Student: What surface does this minibinder cover on its target, an M15 family metallopeptidase from Treponema?

Tutor: A largely helical patch near the C-terminus, where aromatic and aliphatic side chains lie among charged ones. The structures and outcomes here are all computed, so experiments might show something different.

Student: The target sequence is: MNNVLEEEKKFSKDDVSLYYLIDKKHNIGEKYVPTGLVKLVKNDLYRISRNDLSLRPDVEKALQTMAEAYKKETGDTLLVISTYRSYQYQKNLFQKWVAIDGLAEAERESAREGTSQHQLGSAIDFCELTNNFVNKPMGKWLNTHSEEYGWSLSFPKAYEDITGYRWECWHFRYIGIPACQLQKKYFLDVQQYMLEFIDFWKQDLKNNE

The starting binder is: MIEQLEKIRKIFKKMLLNRNGNDDIGEEVKKELKELLDDLDDDDDDSSIKKFLKALVKFFLRKLEEIEKKKKQ

Modelled complex:
Amino acid sequence: MNNVLEEEKKFSKDDVSLYYLIDKKHNIGEKYVPTGLVKLVKNDLYRISRNDLSLRPDVEKALQTMAEAYKKETGDTLLVISTYRSYQYQKNLFQKWVAIDGLAEAERESAREGTSQHQLGSAIDFCELTNNFVNKPMGKWLNTHSEEYGWSLSFPKAYEDITGYRWECWHFRYIGIPACQLQKKYFLDVQQYMLEFIDFWKQDLKNNE
Amino acid sequence: MIEQLEKIRKIFKKMLLNRNGNDDIGEEVKKELKELLDDLDDDDDDSSIKKFLKALVKFFLRKLEEIEKKKKQ
Repeated sequence: MNNVLEEEKKFSKDDVSLYYLIDKKHNIGEKYVPTGLVKLVKNDLYRISRNDLSLRPDVEKALQTMAEAYKKETGDTLLVISTYRSYQYQKNLFQKWVAIDGLAEAERESAREGTSQHQLGSAIDFCELTNNFVNKPMGKWLNTHSEEYGWSLSFPKAYEDITGYRWECWHFRYIGIPACQLQKKYFLDVQQYMLEFIDFWKQDLKNNE
Repeated sequence: MIEQLEKIRKIFKKMLLNRNGNDDIGEEVKKELKELLDDLDDDDDDSSIKKFLKALVKFFLRKLEEIEKKKKQ
């Protein structure tokens, strides 16, 4: 439990925090790219939809662990659709959604550039990119078990007023097991509350130095 | 300590579920959070668990203030 701040110190040594608060009100710089991104390649633990997917090294290792557990328990393999997105890629993607759905709807569905968890290299969209996914075996398993492996659902149902985004049952962020336990125990299993607390806690510790 | 942590969790749950800002619940939660903070401040213990609990209480007091400000807009 109390290792959350120690994990923060370890990860902030070489890159931004595993718990970096990124949302509609907190951005990351245009030039930010995670250190040492690992290209995802074909393997026996999980499937990939594209050849241009990448993740932070520690996050890719965590994916392997969860994918191994899923394969053991179900006989099937996870399907990875989207991972790291650059600032510019997200800008183009957001503009695409504006063109399709209009600004108001796009704001509910897609992050503006610099505000996406995907730029951190720690978020994954799993197949399928609709909320019916929660009713399918893979979606059920992820939404039930992902926290056991340190993966947190970023945009849960009924919390758009808190997260800024509609429910996305396919979007998971690696935050580690201690943070998932903290999230469940004190924050109604809502990732945004937990991330805001960690940001507050870091500032509180600095003010008492 | 387990009973104190369970009390704290219940207060936090009540506060987070009251994000629409019922005034009677808000005042009850504010009183409980302030009493908890006073109790934690009276102890000279600098343990990491104590610092964590203080940070939680302060965080929830801030969230309560944000809810109150939204009602005035």

How do they meet?

Tutor: Binder helix 1 runs along the target's Lys185 to Leu188 and reaches the region around Tyr159. Helix 3 faces the target's Phe187, Phe197, Phe200 and Trp201. Apart from the target's Met1, residues we number up to 73 are the binder's, and higher ones are the target's. Each mutant is compared with its parent, the best design so far.

Student: Take L5I with A55V. Leu5 in helix 1 grazes Tyr186, and Ala55 in helix 3 rests on Phe197 and Trp201. Is binding gained or reduced?

Tutor: Gained, the prediction says, and this mutant becomes the parent. Ile5 settles against Tyr186, while Val55 adds contact with Phe200 and Asp204. A slightly larger hydrophobic group probably fills that aromatic surface better, though either mutation could be responsible.

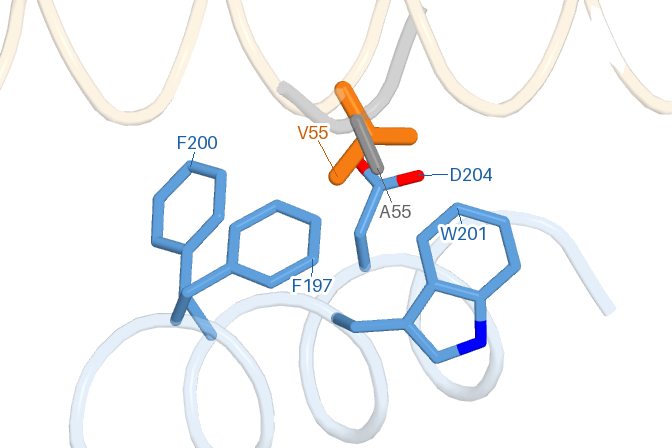
A55V beside the target's Phe197, Phe200, Trp201 and Asp204, with the old side chain gray, the new one orange and target residues blue. In every panel, a dashed line is a polar contact in that particular model; the discussion ignores those that don't recur across predictions.

Student: With N20L and K51V, does the binder become less sticky? Asn20, in a loop, only brushes Asp161, and Lys51 in helix 3 leans on Trp201.

Tutor: No, it is predicted to become stickier, so both carry forward. Yet Leu20 and Val51 hardly reach those same partners, and the contacts don't explain the gain.

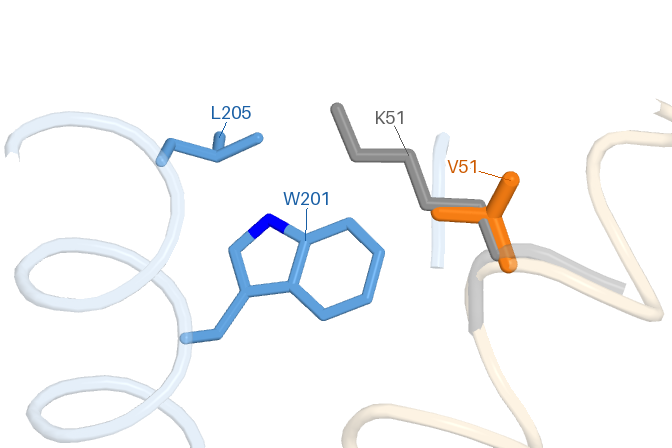
K51V near the target's Trp201 and Leu205.

Student: In helix 1, Arg9 hydrogen-bonds to the Lys185 backbone and lies against Lys185 and Tyr186, while Leu16 touches Tyr159, Leu188 and Tyr193. In helix 3, Ile67 skims Tyr193 and Lys70 bonds to the Asp161 backbone. How would R9Q, L16N, I67F and K70R fare?

Tutor: Likely better than the parent, which this mutant replaces. Gln9 and Arg70 keep the backbone bonds, though Gln9 gives up the packing. Asn16 hydrogen-bonds to Tyr159 and Tyr193, and Phe67 sits against Ile162 and Tyr193. Tyrosine offers a polar hydroxyl and a hydrophobic ring, so an amide and an aromatic neighbor may suit it well, but no mutation is isolated.

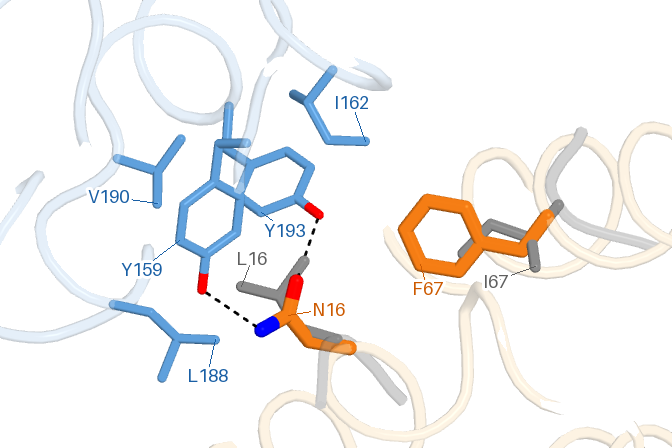
L16N and I67F with the target's Tyr159, Ile162, Leu188, Val190 and Tyr193.

Student: Would F12I, L20A, F59L and R70H mature affinity? Phe12 in helix 1 contacts Phe187, Leu188 and Tyr193, and Phe59 in helix 3 contacts Phe187, Glu196, Phe197 and Phe200. Leu20 and Arg70 both meet Asp161.

Tutor: No, predicted affinity erodes sharply, and the parent stays. Ile12 retains only Leu188, and Leu59 only Phe197 and Phe200, so both lose Phe187. Ala20 and His70 make no lasting contact. The shorter side chains probably leave gaps across the interface.

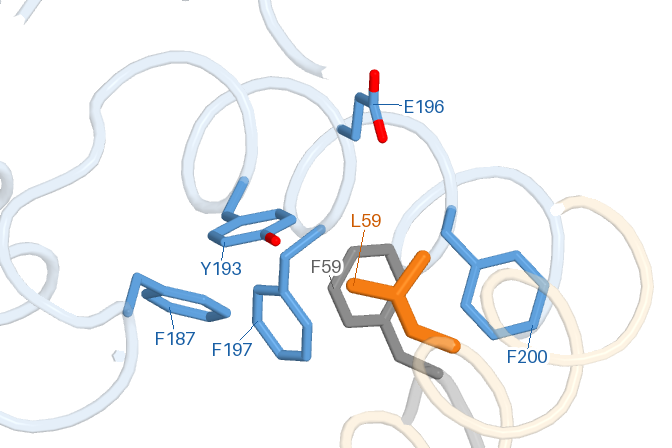
F59L among the target's Phe187, Tyr193, Glu196, Phe197 and Phe200.

Student: In helix 3, Ile49 barely reaches Tyr186, Phe60 touches Phe187, Arg62 lies on Phe200, and Lys63 meets Tyr193 while forming a salt bridge with Glu196. Are I49W, F60Y, R62V and K63H bad news?

Tutor: Yes, modelled binding suffers. Trp49 remains marginal, Val62 keeps Phe200, and Tyr60 adds a hydrogen bond to the Tyr186 backbone. His63 trades the salt bridge for a hydrogen bond. Histidine is mostly uncharged, so that trade is a plausible cost.

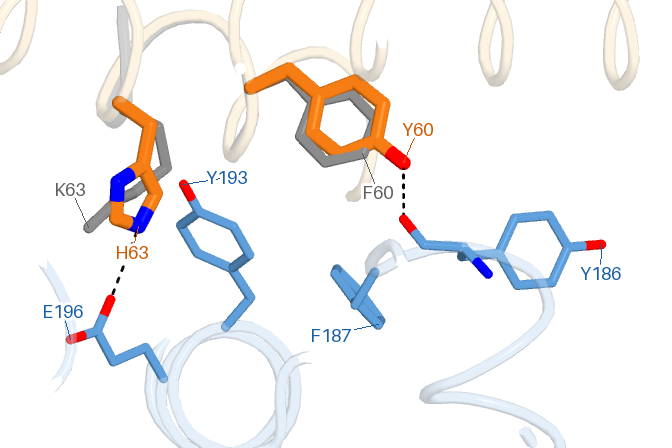
K63H and F60Y with the target's Tyr186, Phe187, Tyr193 and Glu196.

Student: How would binding shift with K13A and F60Y? Lys13 in helix 1 rests on Leu188, and Phe60 on Phe187.

Tutor: It would probably not shift, so the parent stands. Ala13 nearly loses Leu188, while Tyr60 again bonds to the Tyr186 backbone. Either both effects are small or they cancel.

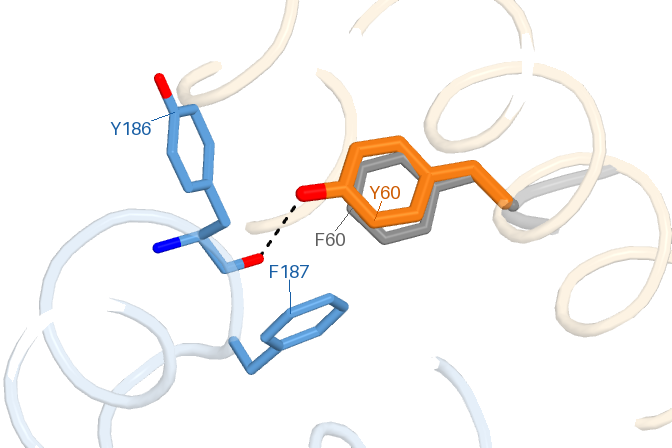
F60Y beside the target's Tyr186 and Phe187.

Student: Now pair F60Y, on Phe187, with M15S. Met15 in helix 1 has no regular target partner. Gained or reduced?

Tutor: Reduced, by prediction. Ser15 makes no steady contact either, and Tyr60 forms its bond, but Phe12 loses Phe187 and Phe67 loses Ile162. Serine favors helices less than methionine and may unsettle helix 1, though that is only an inference.

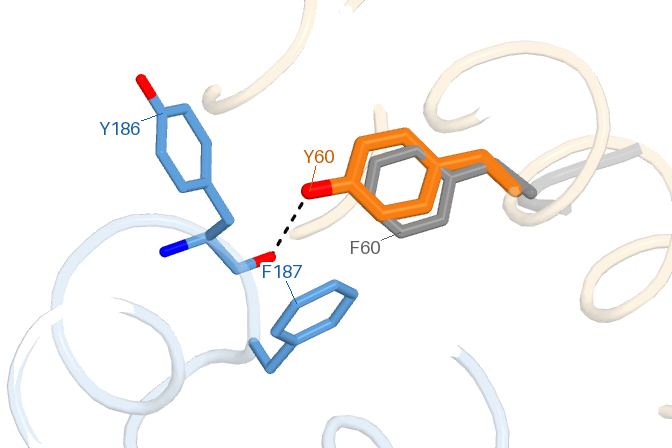
F60Y and the target's Tyr186 and Phe187.

Student: Do D46N and R62H make it less sticky? Asp46 is in a loop without steady target contact, and Arg62 lies on Phe200.

Tutor: No, it is computed to be about equally sticky, and we keep the parent. Asn46 stays unengaged and His62 still touches Phe200, suggesting that this contact doesn't require arginine.

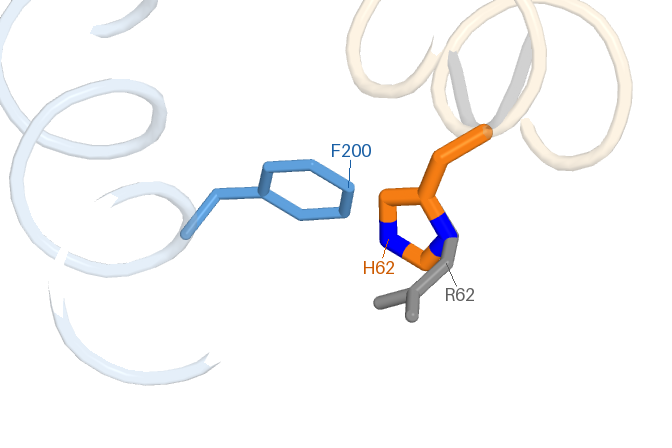
R62H against the target's Phe200.

Student: Neither Gln4 in helix 1 nor Gly26 in helix 2 has a lasting hold on the target. How would Q4Y with G26L compare?

Tutor: Likely worse than the parent. Neither new side chain engages the target, but Ile5 loses Tyr186, and Phe12 moves from Phe187 and Tyr193 toward Tyr186. Added bulk may alter how the binder's helices sit together.

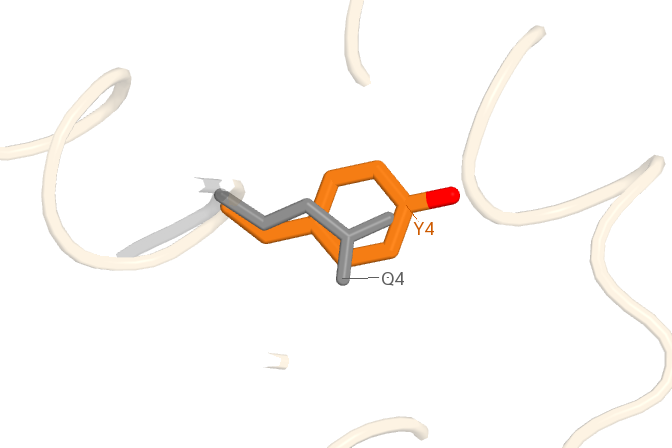
Q4Y, with no target residue close enough to be drawn.

Student: Phe52 in helix 3 spans Met1, Leu182, Tyr186, Phe197 and Trp201, and Val55 sits on Phe197, Phe200, Trp201 and Asp204. Phe12 and Phe60 both touch Phe187. Would F12L, F52I, V55R and F60M be affinity-maturing?

Tutor: No, computed affinity falls steeply. Leu12 and Met60 both lose Phe187, and Ile52 keeps only Met1 and Trp201. Arg55 gains a salt bridge to Asp204 but leaves Phe197 and Phe200. The charge pair apparently cannot repay so much lost hydrophobic packing.

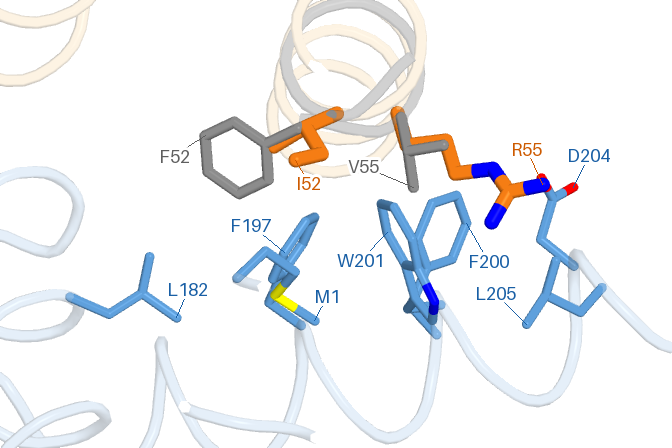
V55R and F52I with the target's Met1, Leu182, Phe197, Phe200, Trp201, Asp204 and Leu205.

Student: Leu56 in helix 3 nestles against Tyr186, Phe187 and Phe197. Lys13 has Leu188, Phe52 its broad patch, and Lys63 its Glu196 salt bridge. Honestly, are K13V, F52M, L56V and K63Y bad news?

Tutor: Yes, predicted binding suffers badly. Val13 disengages, Met52 loses Phe197 and Trp201, and Val56 reaches only Phe197. Tyr63 touches Ile162 and Tyr193 but cannot form the salt bridge. Thinner central packing and the missing charge may both contribute.

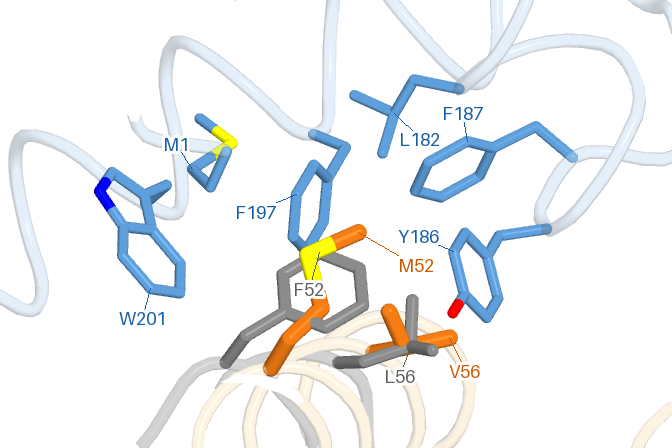
F52M and L56V with the target's Met1, Leu182, Tyr186, Phe187, Phe197 and Trp201.

Student: What shift comes with I25T and F60Y? Ile25 in helix 2 has no steady target contact, and Phe60 touches Phe187.

Tutor: Probably none, leaving the parent in place. Thr25 stays off the interface, Tyr60 makes its backbone bond, and Lys58 loses a salt bridge to Asp204. That extra hydrogen bond has yet to accompany a gain, perhaps because the hydroxyl must shed water to form it.

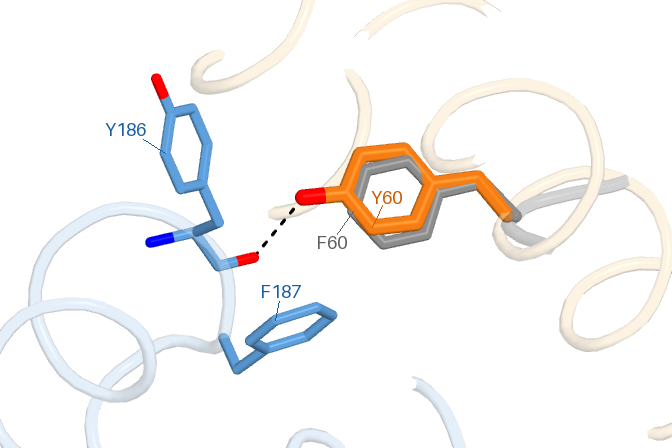
F60Y next to the target's Tyr186 and Phe187.

Student: Arg19 in helix 1 bonds to the Ala158 backbone, lies along Tyr159 and Ile162, and forms a salt bridge with Asp161. Lys13 rests on Leu188. Is binding gained or reduced with K13E and R19L?

Tutor: Reduced, in the model. Glu13 hardly touches Leu188, and Leu19 gives up arginine's whole network for contact with Tyr193. Since Ala13 was tolerated, R19L is the likelier cause, though glutamate's negative charge could also matter.

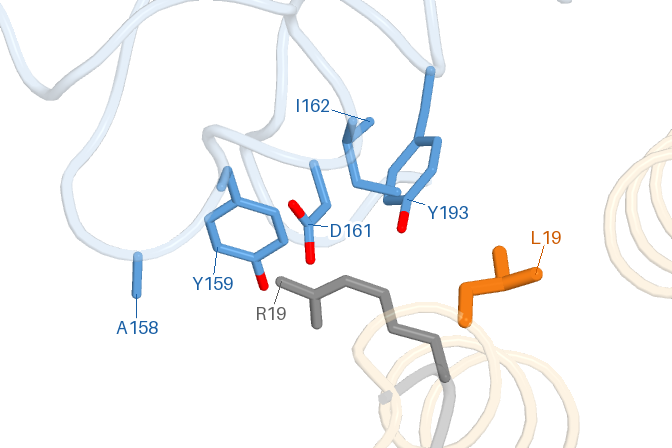
R19L with the target's Ala158, Tyr159, Asp161, Ile162 and Tyr193.

Student: Do F12W and F60W make it less sticky? Both phenylalanines touch Phe187, and Phe12 also meets Leu188 and Tyr193.

Tutor: Yes, it is expected to be far less sticky. Trp60 adds Tyr193, but Trp12 leaves Phe187 and Tyr193 for Lys185 and Tyr186. Gln9 loses its backbone bond, and Lys13 and Asn16 lose packing. The bigger rings may crowd helix 1 out of position.

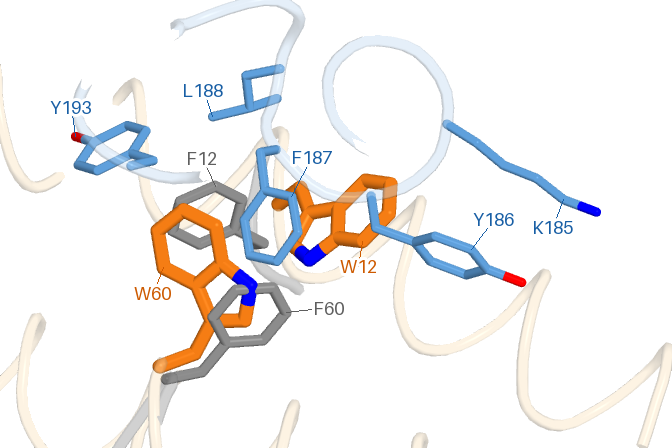
F12W and F60W with the target's Lys185, Tyr186, Phe187, Leu188 and Tyr193.

Student: Arg62 lies on Phe200, and Arg70 bonds to the Asp161 backbone. How would R62K with R70K fare?

Tutor: Likely on par with the parent, which remains. The lysines preserve both contacts, presumably because they too are long, positive hydrogen-bond donors.

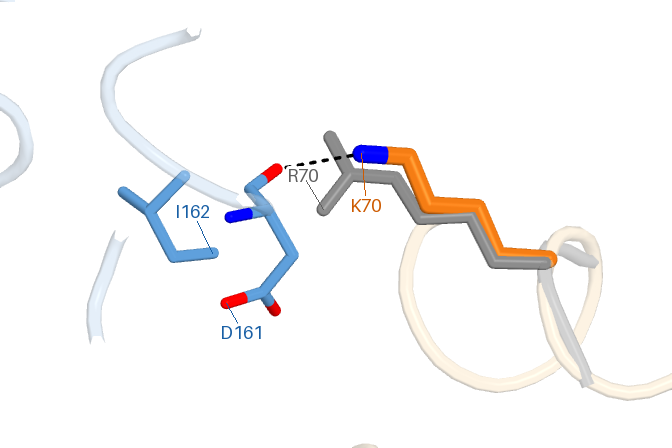
R70K near the target's Asp161 and Ile162.

Student: Which design is best overall?

Tutor: The one carrying L5I, R9Q, L16N, N20L, K51V, A55V, I67F and K70R. It is predicted to bind far better than the start, with a confidently modelled interface.

Its sequence is: MIEQIEKIQKIFKKMNLNRLGNDDIGEEVKKELKELLDDLDDDDDDSSIKVFLKVLVKFFLRKLEEFEKRKKQ

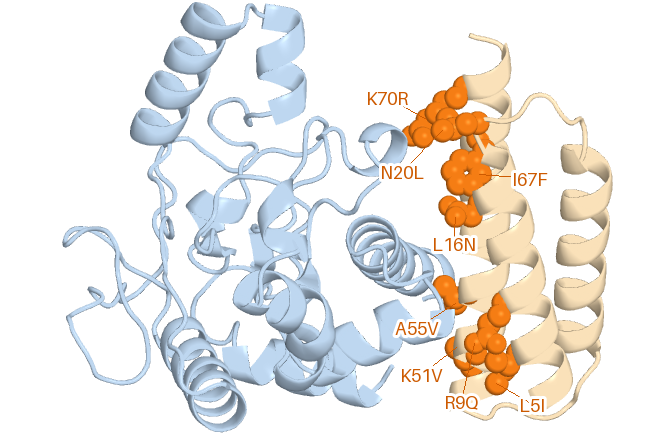
The final complex, with the target pale blue, the binder pale orange and side chains that differ from the start as orange spheres.

Student: So what does this target want from a binder?

Tutor: The predictions favor a closely fitted hydrophobic center: Phe12, Phe52, Leu56, Phe59 and Phe60 over the target's Tyr186, Phe187 and Phe197, with compact Val55 by Phe200 and Trp201. Around it, they favor Asn16 and Phe67 at Tyr193, positive Arg19 and Lys63 facing Asp161 and Glu196, and backbone hydrogen bonds from Gln9 and a long donor at position 70. Position 62 accepts arginine, lysine or histidine, and Tyr60 shows no clear advantage.

They argue against shrinking the central side chains, putting tryptophan at both 12 and 60, or giving up the charges at 19 and 63. Even positions off the interface deserve care. Because the mutations come in groups, each single-position preference remains an inference.